# Fitting a nanobody to a DUF2098 domain

How does a binder grip a surface with few large side chains to hold? The site on this target, a DUF2098 domain-containing protein from Methanobacteriales, mixes acidic residues and a leucine with a run of alanines and glycines. A binder has to accommodate charge, small nonpolar groups and exposed backbone side by side.

Target sequence: MDISSQLVLLEGKDVIFKWGEDGRQLEGKITKIHGKHNAFTAEYYDPELDAGAGTLVSFTNVARIDGNLVVFKK

Starting nanobody (VHH): QVQLVESGGGSVQAGGSLRLSCAASGNILSFNVVGWFRQAPGKEREGVAALQLGSGTTYYADSVKGRFTVSLDNAKNTVYLQMNSLKPEDTALYYCAAILRREIKGILKPSEYDYWGQGTQVTVSA

None of these binders has been made or assayed, so all structures and binding effects are predictions. Residues are numbered sequentially along each chain rather than by an antibody scheme. Each trial makes a substitution in the running best, initially the starting nanobody, and is compared with it.

## CDR2 and CDR3 along target residues 49 to 55

What does Tyr59Arg, in the binder's CDR2, do? It brings a large predicted loss. Tyr59 rests against target Leu49, Ala51 and Ala53, whereas the arginine variant cannot be placed reliably on the target. A broad ring probably covers this nonpolar patch better than a flexible, charged chain can.

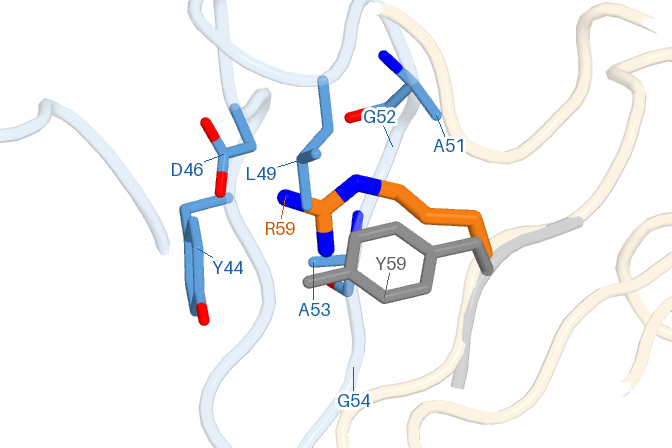
Tyr59Arg is laid onto the earlier pose near target Leu49, Ala51 and Ala53, with the old side chain gray, the new one orange and target residues blue. These views use one predicted model apiece and draw its polar contacts as dashes; the description keeps to bonds found in a majority of the models.

How does Thr58Asp, next door in CDR2, fare? It scores below the running best. Thr58 pairs backbone to backbone with target Gly54 and makes a further hydrogen bond to that glycine's backbone. The variant's binding mode is uncertain, but a carboxylate may be a poor neighbor for backbone carbonyls on an already acidic site.

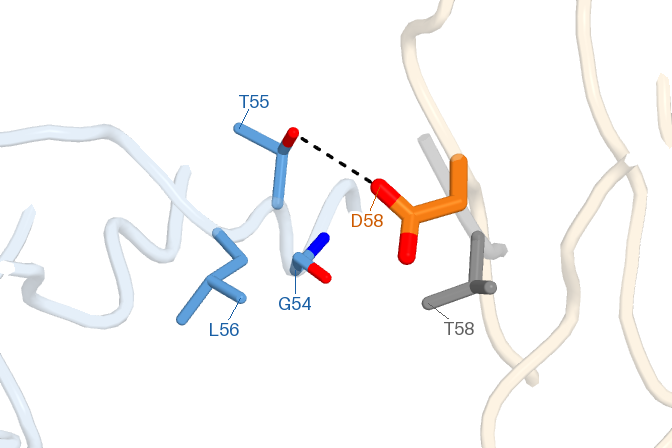
Thr58Asp is shown with target Gly54, Thr55 and Leu56.

In CDR3, what follows from Ile107Gln? The substitution is computed to be strongly unfavorable. Ile107 holds target Leu49 through both backbone hydrogen bonding and packing, and no dependable complex emerges with glutamine. Since glutamine has the same backbone groups, the likelier cause is the loss of a branched, nonpolar partner for the leucine.

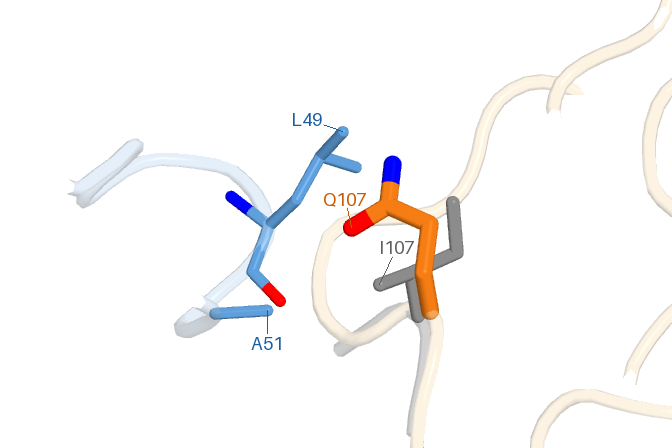
Ile107Gln is overlaid on the earlier pose beside target Leu49 and Ala51.

Back in CDR2, where does Thr57Gln land? It scores far below the running best. Thr57 sits against target Thr55, while the variant's position is too uncertain to assign contacts. Both side chains are polar, so glutamine's greater length and flexibility may be the difficulty.

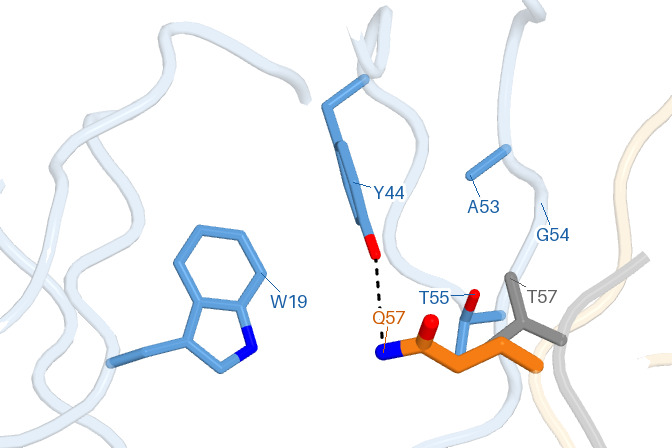
Thr57Gln appears among target Trp19, Tyr44 and Thr55.

What is the effect of Tyr59Asp in CDR2? The predicted loss is large. The ring that covers target Leu49, Ala51 and Ala53 is gone, and the variant has no well-defined placement. Because both a positive and a negative replacement fare badly, the position seems to depend on tyrosine's broad, uncharged surface.

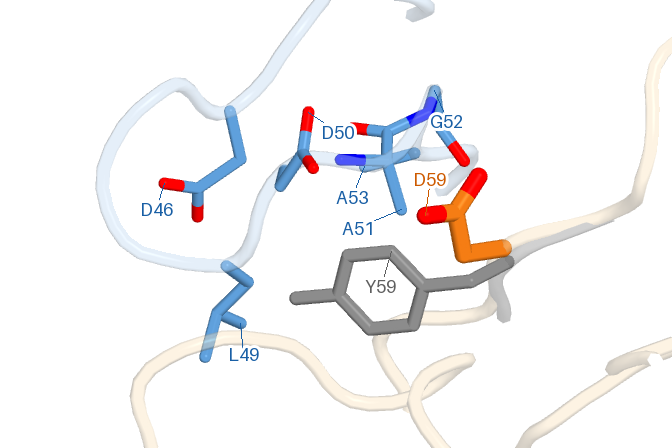
Tyr59Asp is superimposed on the earlier pose near target Asp46, Leu49, Ala51 and Ala53.

How does Leu108Phe, in CDR3, compare? It scores about level with the running best and is not kept. Phenylalanine leans on target Ala51 as leucine does, while binder Thr57 gains packing against target Ala53 and a hydrogen bond to target Thr55. Another nonpolar residue appears tolerable in this design, though the added contacts bring no clear advantage.

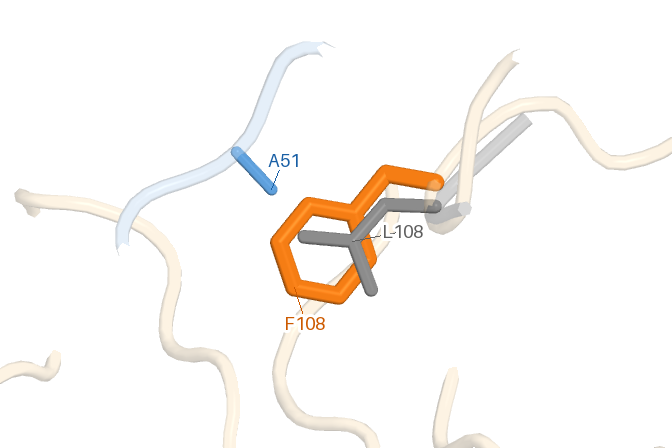
Leu108Phe is shown beside target Ala51.

What happens with Gln52Glu in CDR2? The prediction is essentially unchanged, and glutamine stays. Neither residue keeps a steady contact with the target, which probably explains why the added charge matters so little.

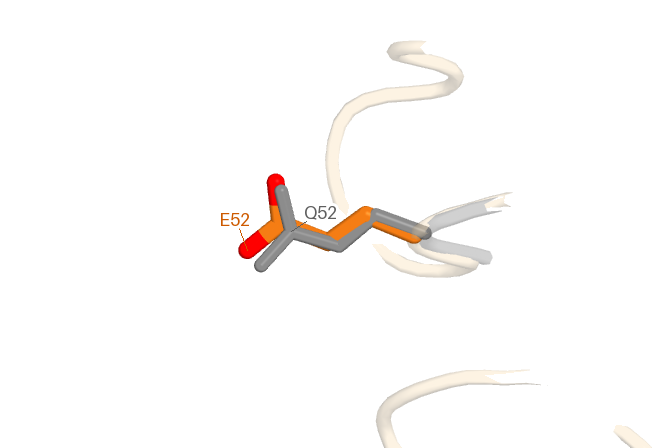
Gln52Glu is shown with no target residue close enough to draw.

And Thr57Arg, also in CDR2? It is computed to be unfavorable. Threonine's fit against target Thr55 gives way to a complex that cannot be modelled with confidence. As with glutamine, a long side chain may suit this spot less well than a compact one.

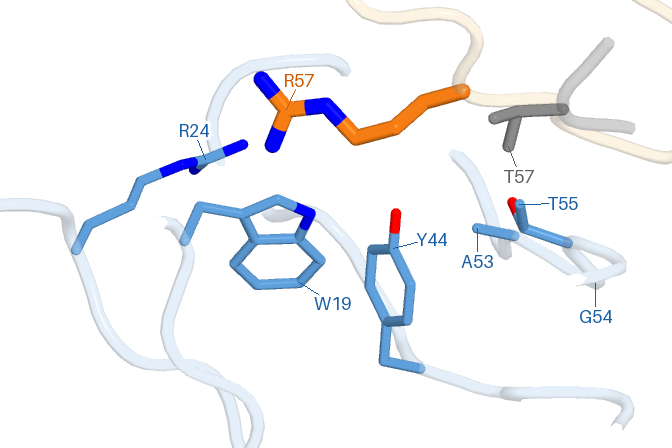
Thr57Arg appears with target Trp19, Arg24, Tyr44 and Thr55.

## CDR3 around target residues 48 to 51

What does Leu108Arg do in this loop? It scores far below the running best. Leu108 meets the methyl group of target Ala51, and the arginine variant finds no convincing arrangement. Although the target has acidic residues nearby, this position's immediate partner is nonpolar and probably offers a charged group little.

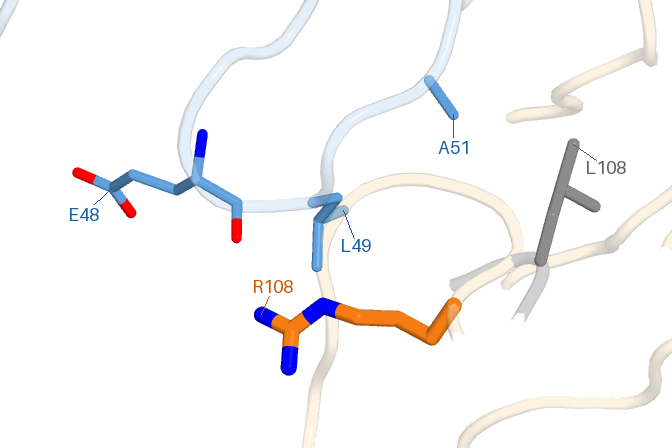
Leu108Arg is laid onto the earlier pose near target Glu48, Leu49 and Ala51.

How does Ile107Tyr, one residue earlier, turn out? It gives a large predicted loss. Isoleucine nestles against target Leu49 while their backbones pair, but tyrosine leaves the binding geometry unresolved. Taken with the glutamine result, this suggests a need for a compact aliphatic side chain that lets the backbones meet.

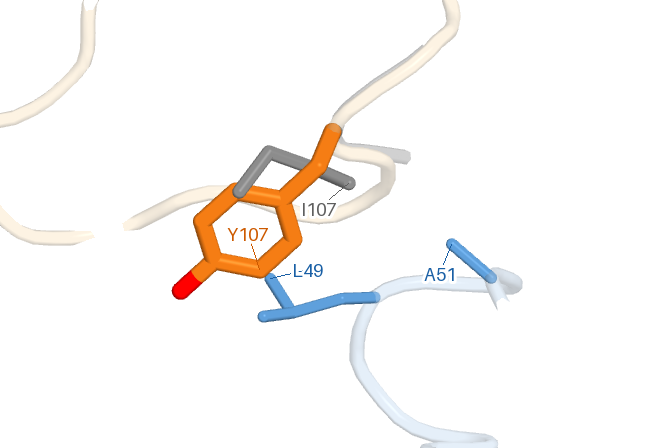
Ile107Tyr is overlaid on the earlier pose with target Leu49 and Ala51.

What comes of Lys105Arg in CDR3? There is no appreciable predicted change, so lysine remains. Both residues only graze target Glu48, Leu49 and Asp50. Exchanging one positive group for another at the fringe of the interface seems to alter little.

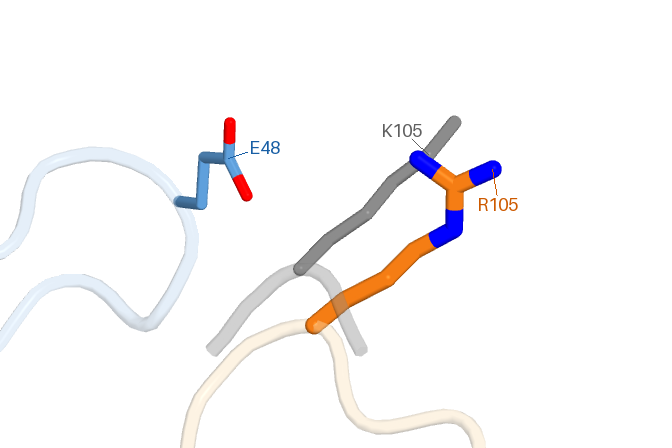
Lys105Arg is shown near target Glu48.

Where does Lys109Tyr, further along CDR3, land? It scores above the running best and is carried forward. Lysine only brushes target Asp50, whereas tyrosine lies against it and hydrogen bonds to it. Binder Thr57 also gains a hydrogen bond to target Thr55. A rigid ring bearing a hydroxyl may engage this aspartate better than a mobile lysine, despite lysine's complementary charge.

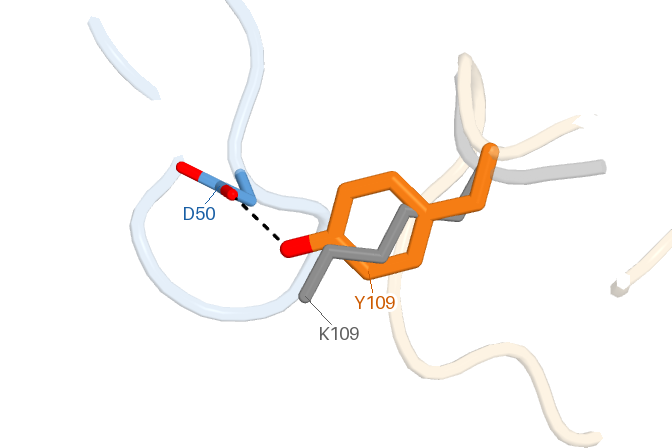
Lys109Tyr is shown beside target Asp50.

## CDR2 at the target backbone, CDR3 at target Asp50 and Ala51

With binder Tyr109 in place, what does Thr58Asn do in CDR2? It yields a large predicted gain and joins the running best. Asn58 keeps the backbone pairing with target Gly54 but drops threonine's additional hydrogen bond. Meanwhile, binder framework residue Tyr60 comes to rest on target Gly52 and Ala53 and hydrogen bonds to the Ala53 backbone.

The benefit may therefore be indirect, with asparagine letting the neighboring segment settle against the target. The similarly shaped aspartate is unfavorable here, which points to charge as the difference, although that trial uses a design without Tyr109.

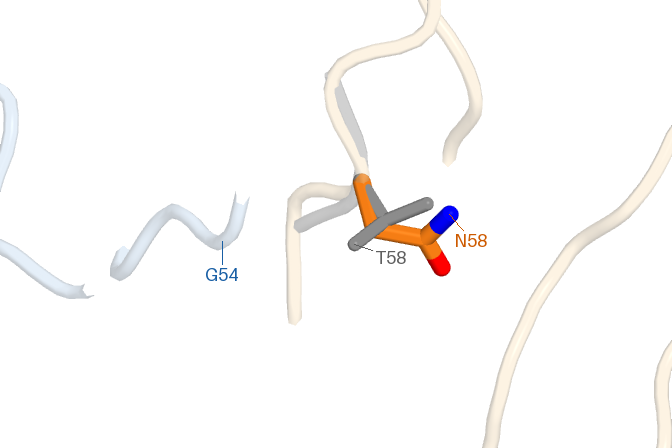
Thr58Asn is shown next to target Gly54.

How does Leu108Phe in CDR3 fare in this running best? It is computed to be strongly unfavorable. Leucine still contacts target Ala51, but the phenylalanine variant now lacks a trustworthy placement. The same substitution is neutral in the starting design, so the interface with Asn58 and Tyr109 may leave less room for a ring.

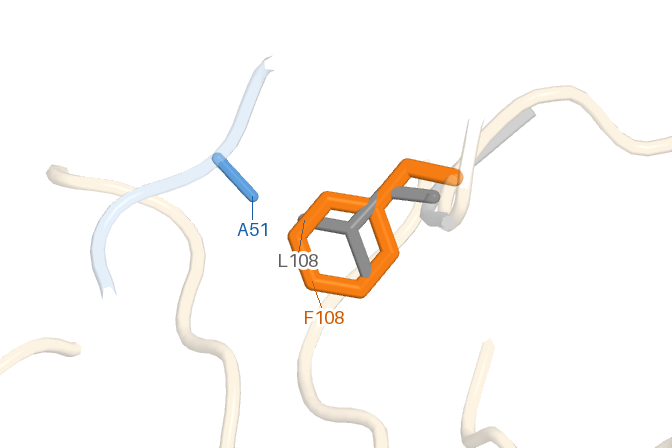
Leu108Phe is superimposed on the earlier pose beside target Ala51.

What about Thr57Arg in CDR2 on this background? It scores far below the running best. Threonine both touches and hydrogen bonds to target Thr55, and arginine trades those contacts for a hydrogen bond to target Tyr44. The longer reach apparently does not make up for the close fit it gives up.

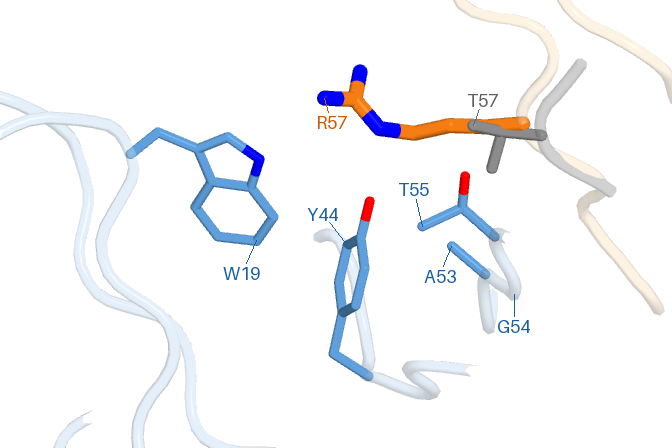
Thr57Arg appears among target Trp19, Tyr44 and Thr55.

What is the effect of Leu108Met in CDR3? A large predicted loss results. Where leucine sits against target Ala51, methionine hardly makes contact. Being nonpolar seems insufficient here, and leucine's branched shape may be what presents a useful surface to so small a partner.

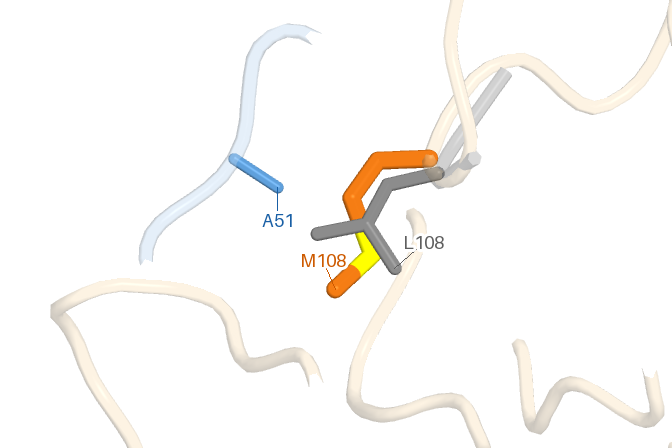
Leu108Met is shown with target Ala51.

How does Tyr109Lys, which restores the original CDR3 residue, compare? It is computed to be unfavorable, so tyrosine stays. The hydrogen bond and packing with target Asp50 dwindle to a glancing touch. This reversal indicates that Tyr109 still contributes when Asn58 is present.

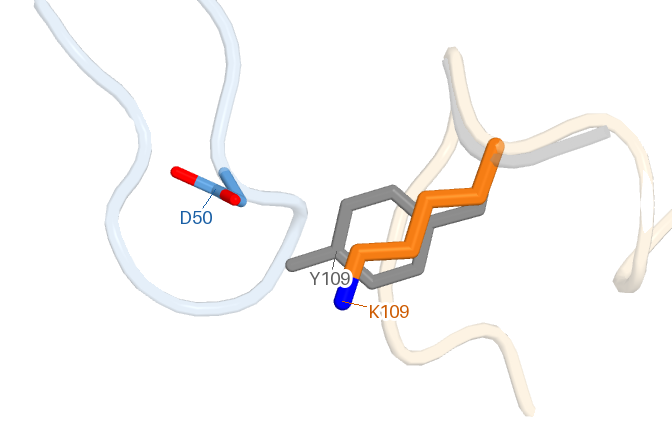
Tyr109Lys is shown near target Asp50.

What follows from Leu108His in CDR3? The variant scores far below the running best. Leucine's contact with target Ala51 is replaced by an arrangement too uncertain to interpret. A flat, polar ring is probably a poor substitute for a branched hydrocarbon next to a methyl group.

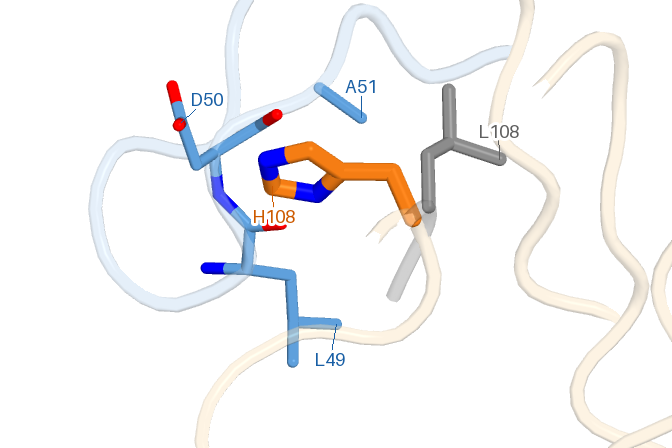
Leu108His is laid onto the earlier pose near target Leu49, Asp50 and Ala51.

## The whole interface

The best design overall carries Thr58Asn/Lys109Tyr. It scores far above the starting nanobody, and its interface is predicted with moderate confidence.

Final sequence: QVQLVESGGGSVQAGGSLRLSCAASGNILSFNVVGWFRQAPGKEREGVAALQLGSGTNYYADSVKGRFTVSLDNAKNTVYLQMNSLKPEDTALYYCAAILRREIKGILYPSEYDYWGQGTQVTVSA

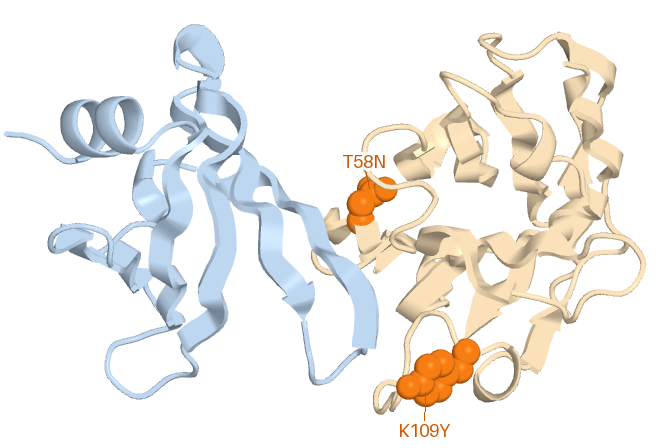
The final complex shows the target in pale blue and the binder in pale orange, with the side chains changed by Thr58Asn/Lys109Tyr as orange spheres.

The predictions favor a binder that pairs with the target's exposed backbone and covers the nonpolar side chains beside it. In the final model, binder Asn58, Tyr60 and Ile107 pair with the backbones of target Gly54, Gly52 and Leu49, respectively. Binder Tyr59 spreads over target Asp46, Leu49, Ala51 and Ala53. Binder Ile104 also meets target Leu49, and framework Lys65 forms a salt bridge with target Glu43, though no trial probes either residue or Tyr60.

Among the binder side chains tried, the predictions favor a compact threonine at 57, a neutral asparagine at 58, an aromatic tyrosine at 59, and branched aliphatic residues at 107 and 108, namely isoleucine and leucine. At 109 they favor a tyrosine that both touches and hydrogen bonds to target Asp50. The substitutions tried at the peripheral positions 52 and 105 make little difference.

They disfavor long side chains at 57, a negative charge at 58, either charge at 59, and polar or bulky replacements at 107. At 108, even methionine and phenylalanine are predicted to be costly once Asn58 and Tyr109 are present. Although the site is acidic, no substitution that adds positive charge brings a predicted gain, so the modelled preference is for close shape matching and well-placed hydrogen bonds.